The binder covers a helical patch on a response regulator receiver protein from Chitinophagaceae, where hydrophobic side chains lie among polar and acidic ones. The binder is a 124-residue nanobody, numbered sequentially along its chain rather than by an antibody scheme. All structures and binding effects here are computed, and none is measured.

Target sequence: MENTKIRILALGYNPPIMAVVLRLINSHDNWNGEMASSLEEALFKLSNHSYDVVLLCAGVSSPDETILKQNISAVGPKTRLIRHFGGGSGLLESEIRRGLQQ

Starting nanobody: QVQLVESGGGLVQPGGSLRLSCAASGFDLEYFLMGWFRQDPGKEREFVAALSVVLKRIAYADSVKGRFTISRDNAKNTLYLQMNNPKPEDTAVYYCARLRWFRRNYGVENVQYWGQGTQVTVSS

Predicted complex (target, then binder):
């Protein structure tokens, strides 16, 4: 059995924005999005679940990104860290697809 | 390669003090949840203390609170356990550990990497 769904953990600190991001991610049949609203929650989820992508959304600082990079490389080399720079649904999809392609 | 190498164990008198060290290599310990566990002969390993620099949190088992202190030196990539006023029941093999991130369960099932252990013996 092949698991074709791409698992995406979206980290961001603005709830209204994250609700939109999560809805856009989950509007794709082949993507499964989950949200983390704090660095602590993201770290807990990364430790307990496998993800293909960690998406860094609004408010995630450079120090937070460094902490996530260290913990992602320690858990699994397949997980990609992608920064979402804002914009509409087209940019979000493009960012995720580009990150998955390398 | 992740390695954790404990040192500083030995014989200590009740009421004395001892400091355990754990040299970490293969990763920067400041970015991870780190801890100390211990094992009595014939028993399972049990939680002693944990430190997260990232979340600025320290936790202790009730049995060691106020007597033991966990700390680190990031420049040396080394974790410490200061054991003050040890008691005979603190006699055990002490293990340095790197843990998975979790909320409240400091069980052995959350340990990703163990050190080799160092024996501490508290005698009369």
């Amino acid at each position: 059995m092949e698991n074709t769904k791409i698992r995406i953990l979206a980290l961001g600190y603005n709830p209204p924005i994250m609700a939109v991001v999560l809805r856009l991610i989950n509007s794709h049949d082949n993507w499964n999005g989950e949200m983390a609203s704090s660095l602590e929650e993201a770290l807990f989820k990364l430790s307990n679940h496998s993800y293909d992508v960690v998406l860094l959304c609004a408010g995630v600082s450079s120090p937070d990104e460094t902490i996530l990079k260290q913990n992602i490389s320690a858990v699994g080399p397949k997980t990609r860290l992608i920064r979402h720079f804002g914009g509409g649904s087209g940019l979000l999809e493009s960012e995720i697809r580009r990150g998955l392609q390398q | 390669q992740v390695q954790l190498v404990e040192s500083g164990g030995g014989l200590v008198q009740p009421g004395g003090s001892l400091r355990l060290s754990c040299a970490a290599s293969g990763f920067d310990l400041e970015y991870f949840l780190m801890g100390w566990f211990r094992q009595d002969p014939g028993k399972e390993r049990e939680f002693v203390a944990a430190l997260s620099v990232v979340l600025k949190r320290i936790a202790y088992a009730d049995s060691v609170k106020g007597r033991f202190t966990i700390s680190r030196d990031n420049a040396k990539n080394t974790l410490y356990l200061q054991m003050n006023n040890p008691k005979p029941e603190d006699t055990a093999v002490y293990y340095c550990a790197r843990l998975r991130w979790f909320r409240r369960n400091y069980g052995v099932e959350n340990v990703q990497y163990w050190g080799q252990g160092t024996q501490v013996t508290v005698s009369s």

The patch runs from target E40 to N48 and from T66 to A74. Every substitution is made in the nanobody and judged against the current lead, initially the starting sequence.

## Design 1

Problem: What do F32S in CDR1 and R57Y in CDR2 do together?

Solution: Predicted binding is greatly reduced, with no reliable pose. In the lead, F32 rests on target Q70, N71 and A74, and R57 forms a salt bridge with target E40. Losing the ring, the charge or both could be responsible.

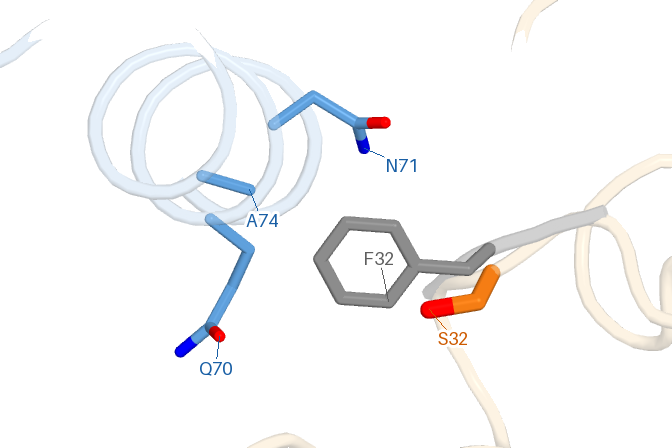
F32S overlaid on the earlier pose near Q70, N71 and A74, with the old side chain gray, the new orange and target residues blue. Throughout, dashed lines are the polar contacts of just the one model drawn; the text counts only contacts that most of the models share.

## Design 2

Problem: How does L55E in CDR2 fare alongside R103Y in CDR3?

Solution: Predicted affinity falls sharply, and the pose becomes uncertain. L55 lies against target E40, and R103 against target F44. A glutamate beside E40 may be repelled, but neither substitution is tested alone.

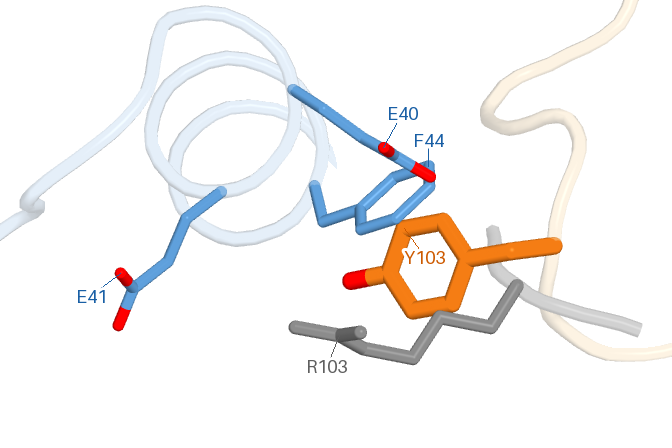
R103Y overlaid on the earlier pose near E40, E41 and F44.

## Design 3

Problem: What about R103P by itself?

Solution: The calculation strongly disfavors it and finds no dependable pose. Proline probably lacks arginine's reach toward target F44, and its constrained backbone may distort CDR3.

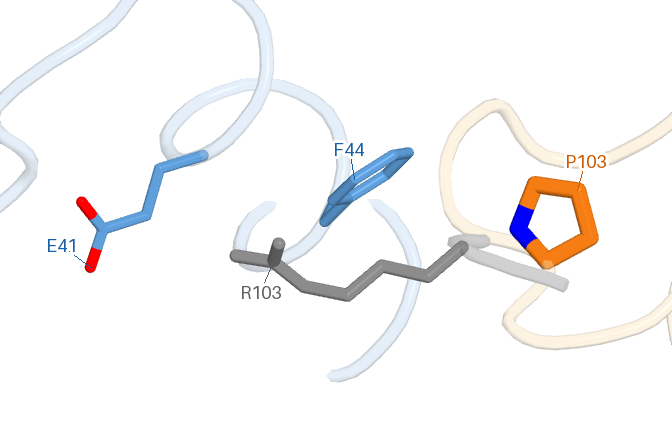
R103P overlaid on the earlier pose near E41 and F44.

## Design 4

Problem: What follows from W101G and R103M, both in CDR3?

Solution: The modelled interaction gets far weaker, with no convincing pose. W101 covers target L43 and F44 and hydrogen-bonds to N71, with a backbone hydrogen bond to S47. Glycine offers no side chain, a plausible cause, though R103M also alters a neighbor of F44.

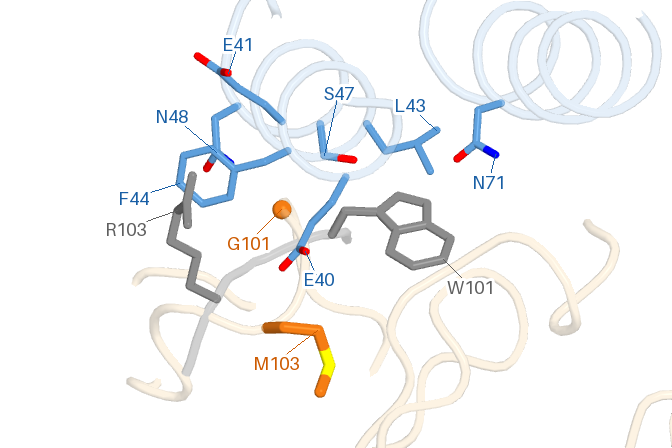
W101G and R103M near target L43, F44, S47 and N71.

## Design 5

Problem: How do the amides F32Q and V54N affect the complex?

Solution: The predicted effect is strongly negative, and the binder's placement is unclear. F32 loses the ring that meets target Q70, N71 and A74, while CDR2's V54, which touches target I67, turns polar. Either could cost hydrophobic packing.

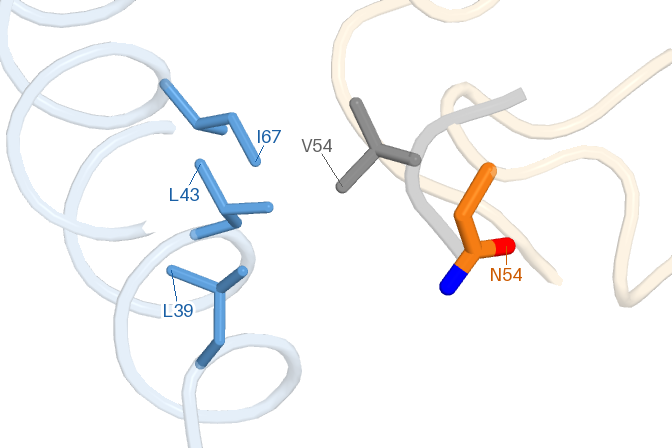
V54N overlaid on the earlier pose near L39, L43 and I67.

## Design 6

Problem: What happens with W101Y and F102S in CDR3?

Solution: Predicted binding is improved, and this becomes the current lead. Y101 keeps target L43 and the backbone bond to S47 but loses F44 and the N71 hydrogen bond. Binder R100 also loses its hydrogen bond to target N48. Position 102 only grazes F44 before and after, so the contacts do not explain the gain.

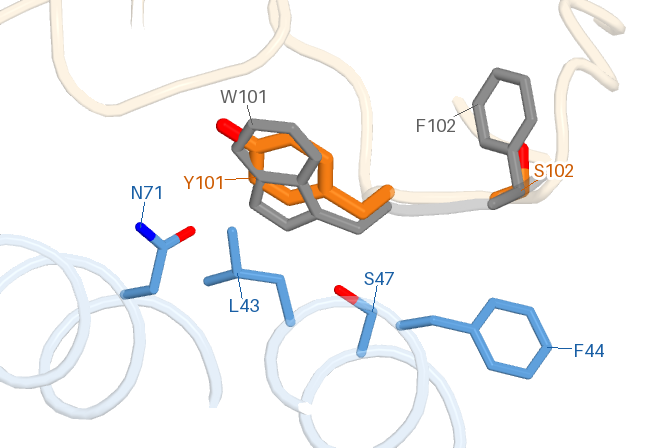
W101Y and F102S near target L43, F44, S47 and N71.

## Design 7

Problem: Where do Y31M in CDR1 and the reversal S102F take this lead?

Solution: Predicted affinity falls steeply, leaving no trustworthy pose. Y31 spreads across target T66, I67 and Q70, with a backbone hydrogen bond to N71. Methionine may cover that surface poorly, and renewed bulk at 102 may contribute.

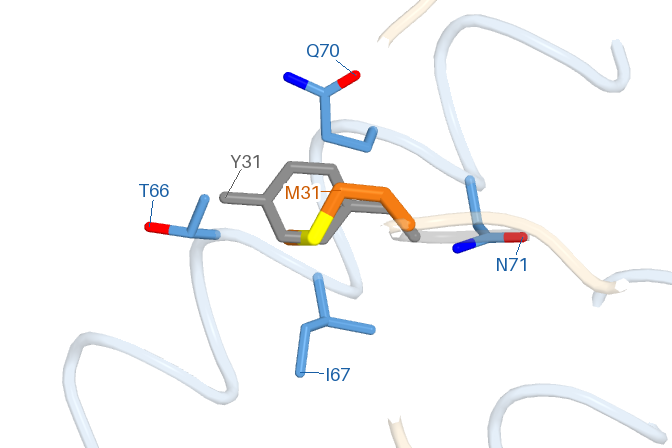
Y31M overlaid on the earlier pose near T66, I67, Q70 and N71.

## Design 8

Problem: What does F32S do alone?

Solution: The modelled interaction gets much weaker. Phenylalanine touches target Q70, N71 and A74, whereas serine makes no consistent contact. This isolated substitution suggests that the ring is an anchor.

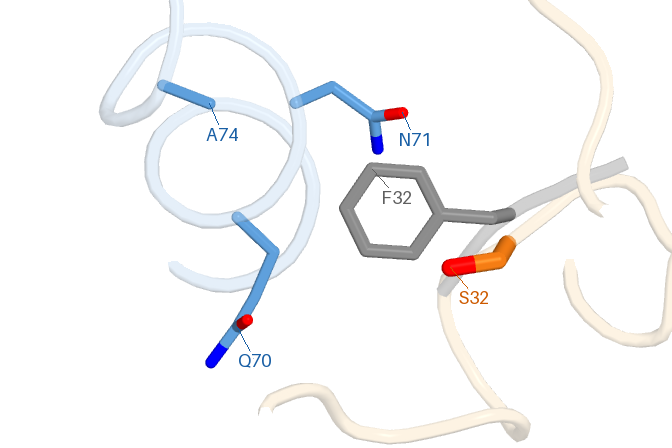
F32S near target Q70, N71 and A74.

## Design 9

Problem: Does L55I make a difference?

Solution: Predicted binding is essentially unchanged, and the lead keeps L55. Both isomers lie against target E40, so the position of the branch seems to matter little.

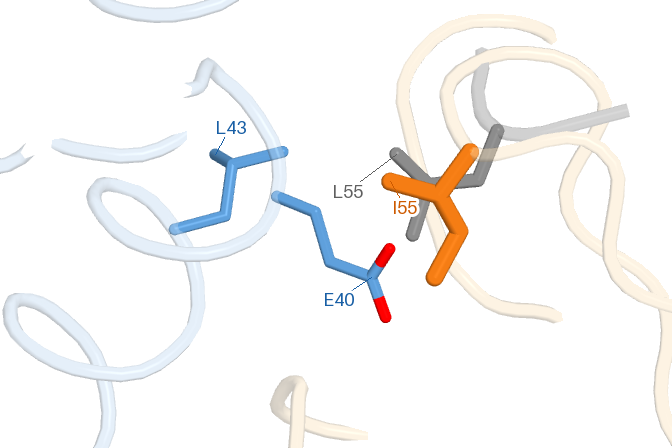
L55I near target E40 and L43.

## Design 10

Problem: How does the calculation treat R57L with Y101H?

Solution: The pair is heavily disfavored by the calculation, and no pose is credible. Leucine cannot form R57's salt bridge to target E40, and histidine offers target L43 a smaller ring than tyrosine. Their effects cannot be separated.

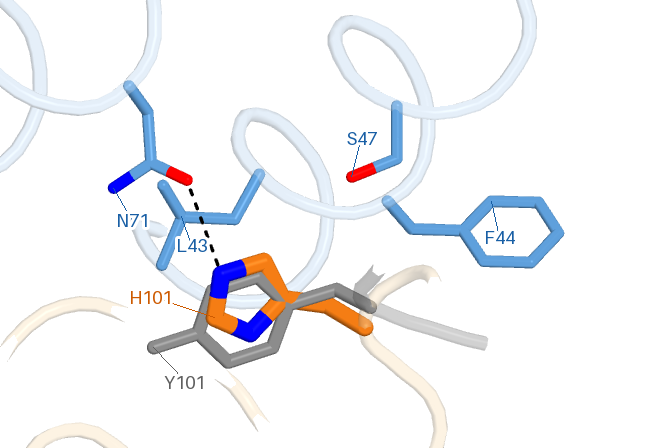
Y101H near target L43, F44, S47 and N71.

## Design 11

Problem: What comes of Y31F with the reversal Y101W?

Solution: Predicted affinity rises, making this the current lead, with S102 retained. F31 keeps tyrosine's contacts with target T66, I67, Q70 and N71, so the hydroxyl appears dispensable. W101 holds L43 and S47 and regains the N71 hydrogen bond, although binder F32 loses touch with Q70. The restored bond may help, but the credit belongs to the pair.

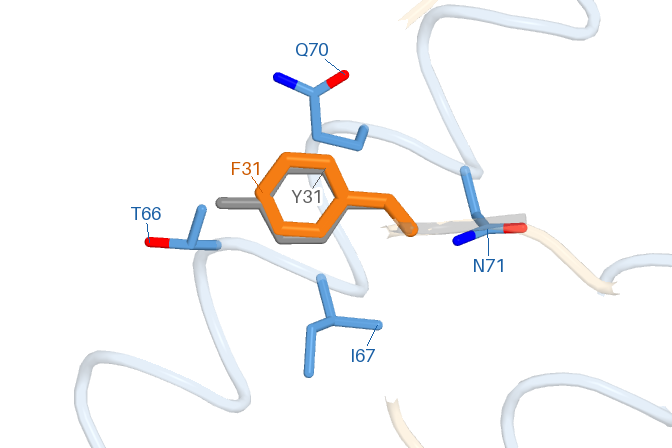
Y31F near target T66, I67, Q70 and N71.

## Design 12

Problem: What is the effect of F31L plus R103K?

Solution: Predicted binding is sharply reduced. L31 keeps target Q70 and the backbone bond to N71 but loses T66 and I67, while K103 still meets F44. The reduced coverage at 31 is the likelier cause, though it is not isolated.

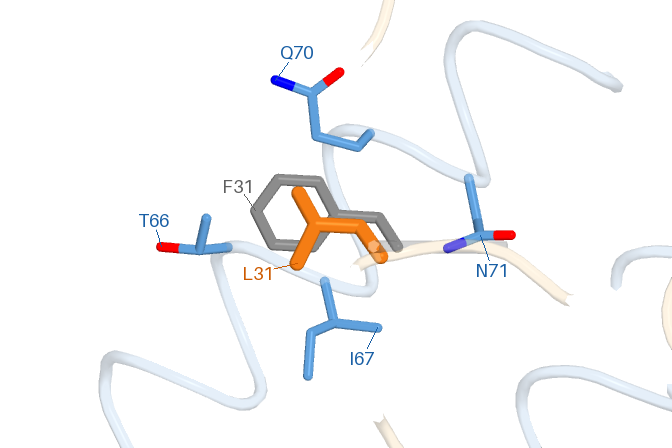
F31L near target T66, I67, Q70 and N71.

## Design 13

Problem: How does V54I, one carbon larger, compare?

Solution: The predicted effect is negative. Both residues touch target I67, so the contacts give no clear reason, although space may be limited.

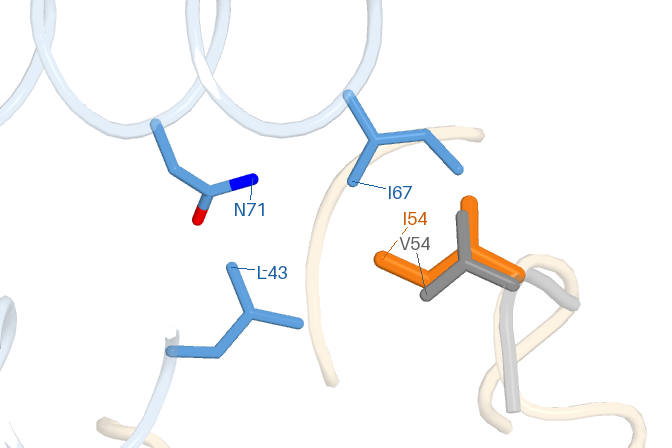
V54I near target L43, I67 and N71.

## Design 14

Problem: What does S102M change?

Solution: The modelled interaction gets weaker. Like serine, methionine only brushes target F44. The longer chain gains no packing, and the contacts leave the decline unexplained.

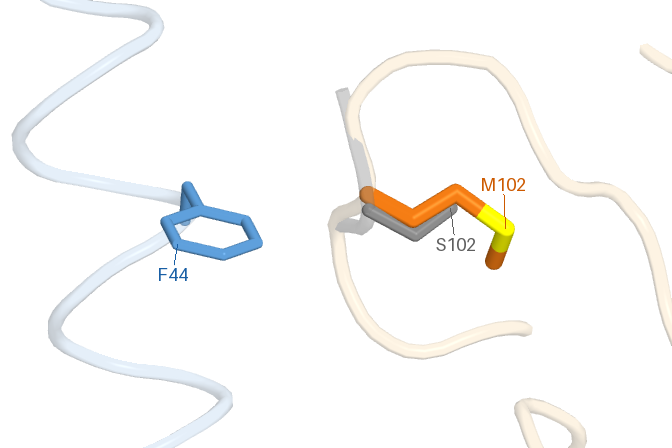
S102M near target F44.

## Design 15

Problem: How do V54M and W101F fare together?

Solution: Predicted affinity falls a long way. M54 still touches target I67. F101 keeps L43 but lacks the indole NH and loses the hydrogen bonds to both N71 and S47. Those losses probably matter, as may the extra size at 54.

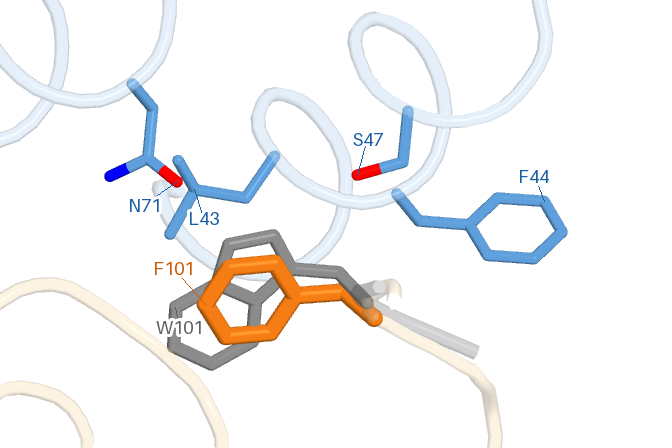
W101F near target L43, F44, S47 and N71.

## Design 16

Problem: What results from combining F31M and W101Y?

Solution: Predicted binding is markedly reduced. M31 loses target T66 but keeps its other partners. Y101 holds L43 and S47 and touches N71 without hydrogen-bonding to it. Added contacts, from binder F32 to target Q70 and binder R100 to target S47, evidently do not compensate. Since Y101 served in an earlier lead, M31 is suspect, though the blame may be shared.

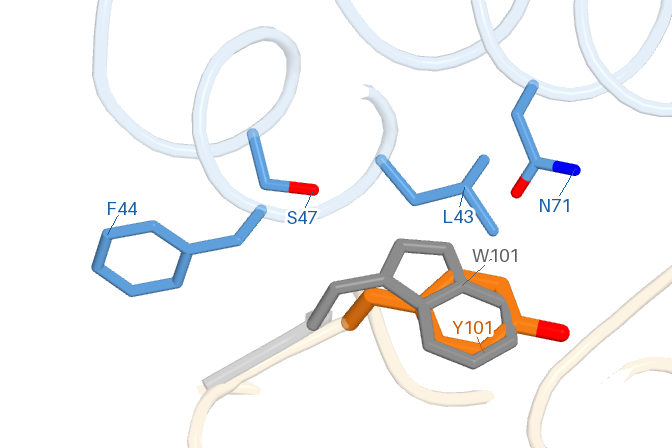
W101Y near target L43, F44, S47 and N71.

## Design 17

Problem: What about F31Q with R100H in CDR3?

Solution: The calculation strongly disfavors the pair and cannot place the binder reliably. Glutamine removes the ring lying on target T66, I67 and Q70, and histidine shortens a side chain able to hydrogen-bond to target N48. Either could contribute.

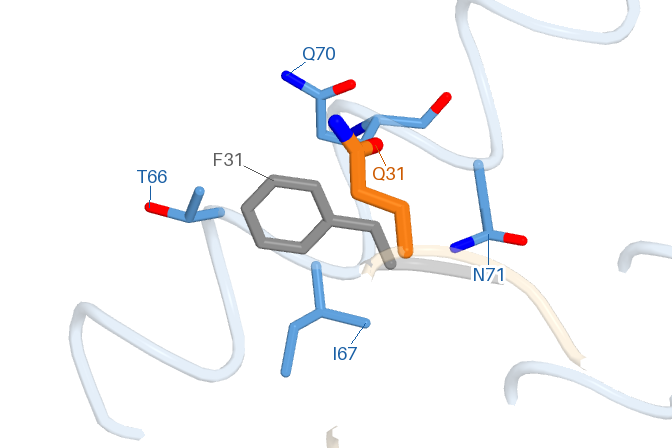
F31Q overlaid on the earlier pose near T66, I67, Q70 and N71.

## Design 18

Problem: How does R103F act on its own?

Solution: The predicted effect is positive, and F103 joins the current lead. Arginine touches only target F44, while phenylalanine also lies against E40 and E41. Broader packing, presumably against the glutamates' carbon chains, seems worth more here than a positive charge.

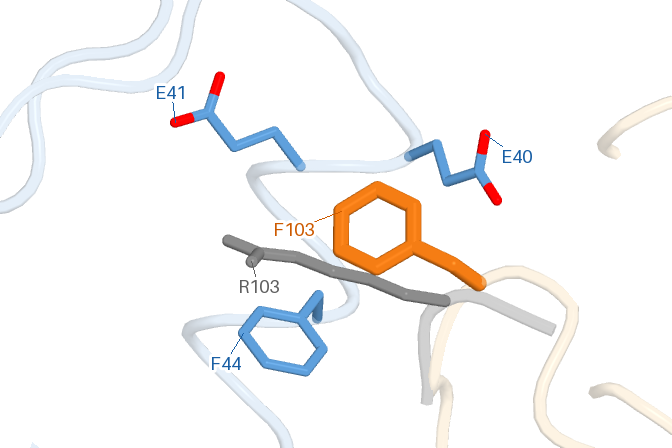
R103F near target E40, E41 and F44.

## Design 19

Problem: What do F32Y and L55H do to this lead?

Solution: The modelled interaction gets far weaker, and the pose is unresolved. Tyrosine adds a hydroxyl where F32 meets target Q70, N71 and A74, and histidine replaces the leucine against target E40. Either may fit poorly.

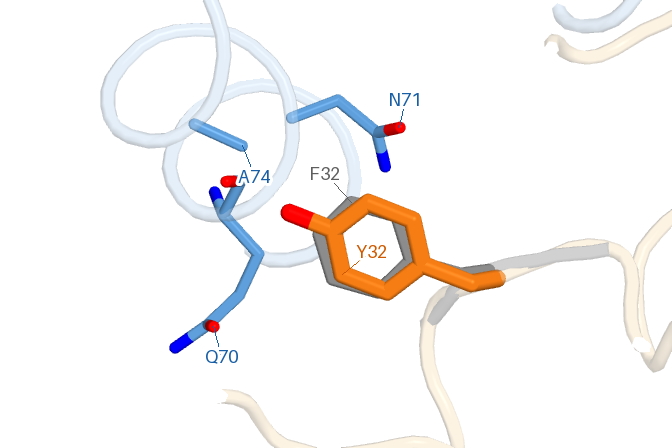
F32Y overlaid on the earlier pose near Q70, N71 and A74.

## What the predictions favor

The best overall is design 18, carrying Y31F, F102S and R103F. Its predicted binding is greatly improved over the start, and its interface is modelled with confidence.

Final nanobody: QVQLVESGGGLVQPGGSLRLSCAASGFDLEFFLMGWFRQDPGKEREFVAALSVVLKRIAYADSVKGRFTISRDNAKNTLYLQMNNPKPEDTAVYYCARLRWSFRNYGVENVQYWGQGTQVTVSS

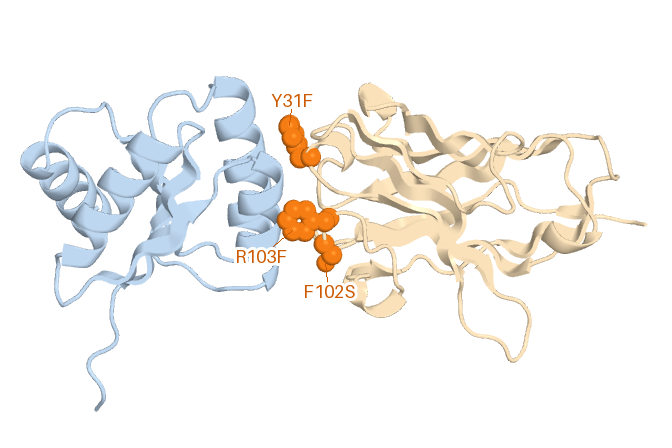
The final complex, with the target pale blue, the binder pale orange and side chains that differ from the start as orange spheres.

The predictions favor four aromatic anchors on the binder. F31 covers target T66, I67 and Q70 and bonds to N71 through its backbone, while F32 covers Q70, N71 and A74. W101 rests on L43 and hydrogen-bonds to S47 and N71, and F103 spans E40, E41 and F44.

Around these, the calculations favor a compact valine at 54 against target I67, leucine or isoleucine at 55 against E40, and serine over methionine at 102. R57 keeps its salt bridge to E40 in every lead, though it is never replaced alone.

The clearest things to avoid are serine at 32, proline at 103 and extra bulk at 54 or 102. Non-aromatic residues at 31, polar ones at 55, and glycine, histidine or phenylalanine at 101 also accompany large predicted losses, but only in paired substitutions, so those warnings are less certain.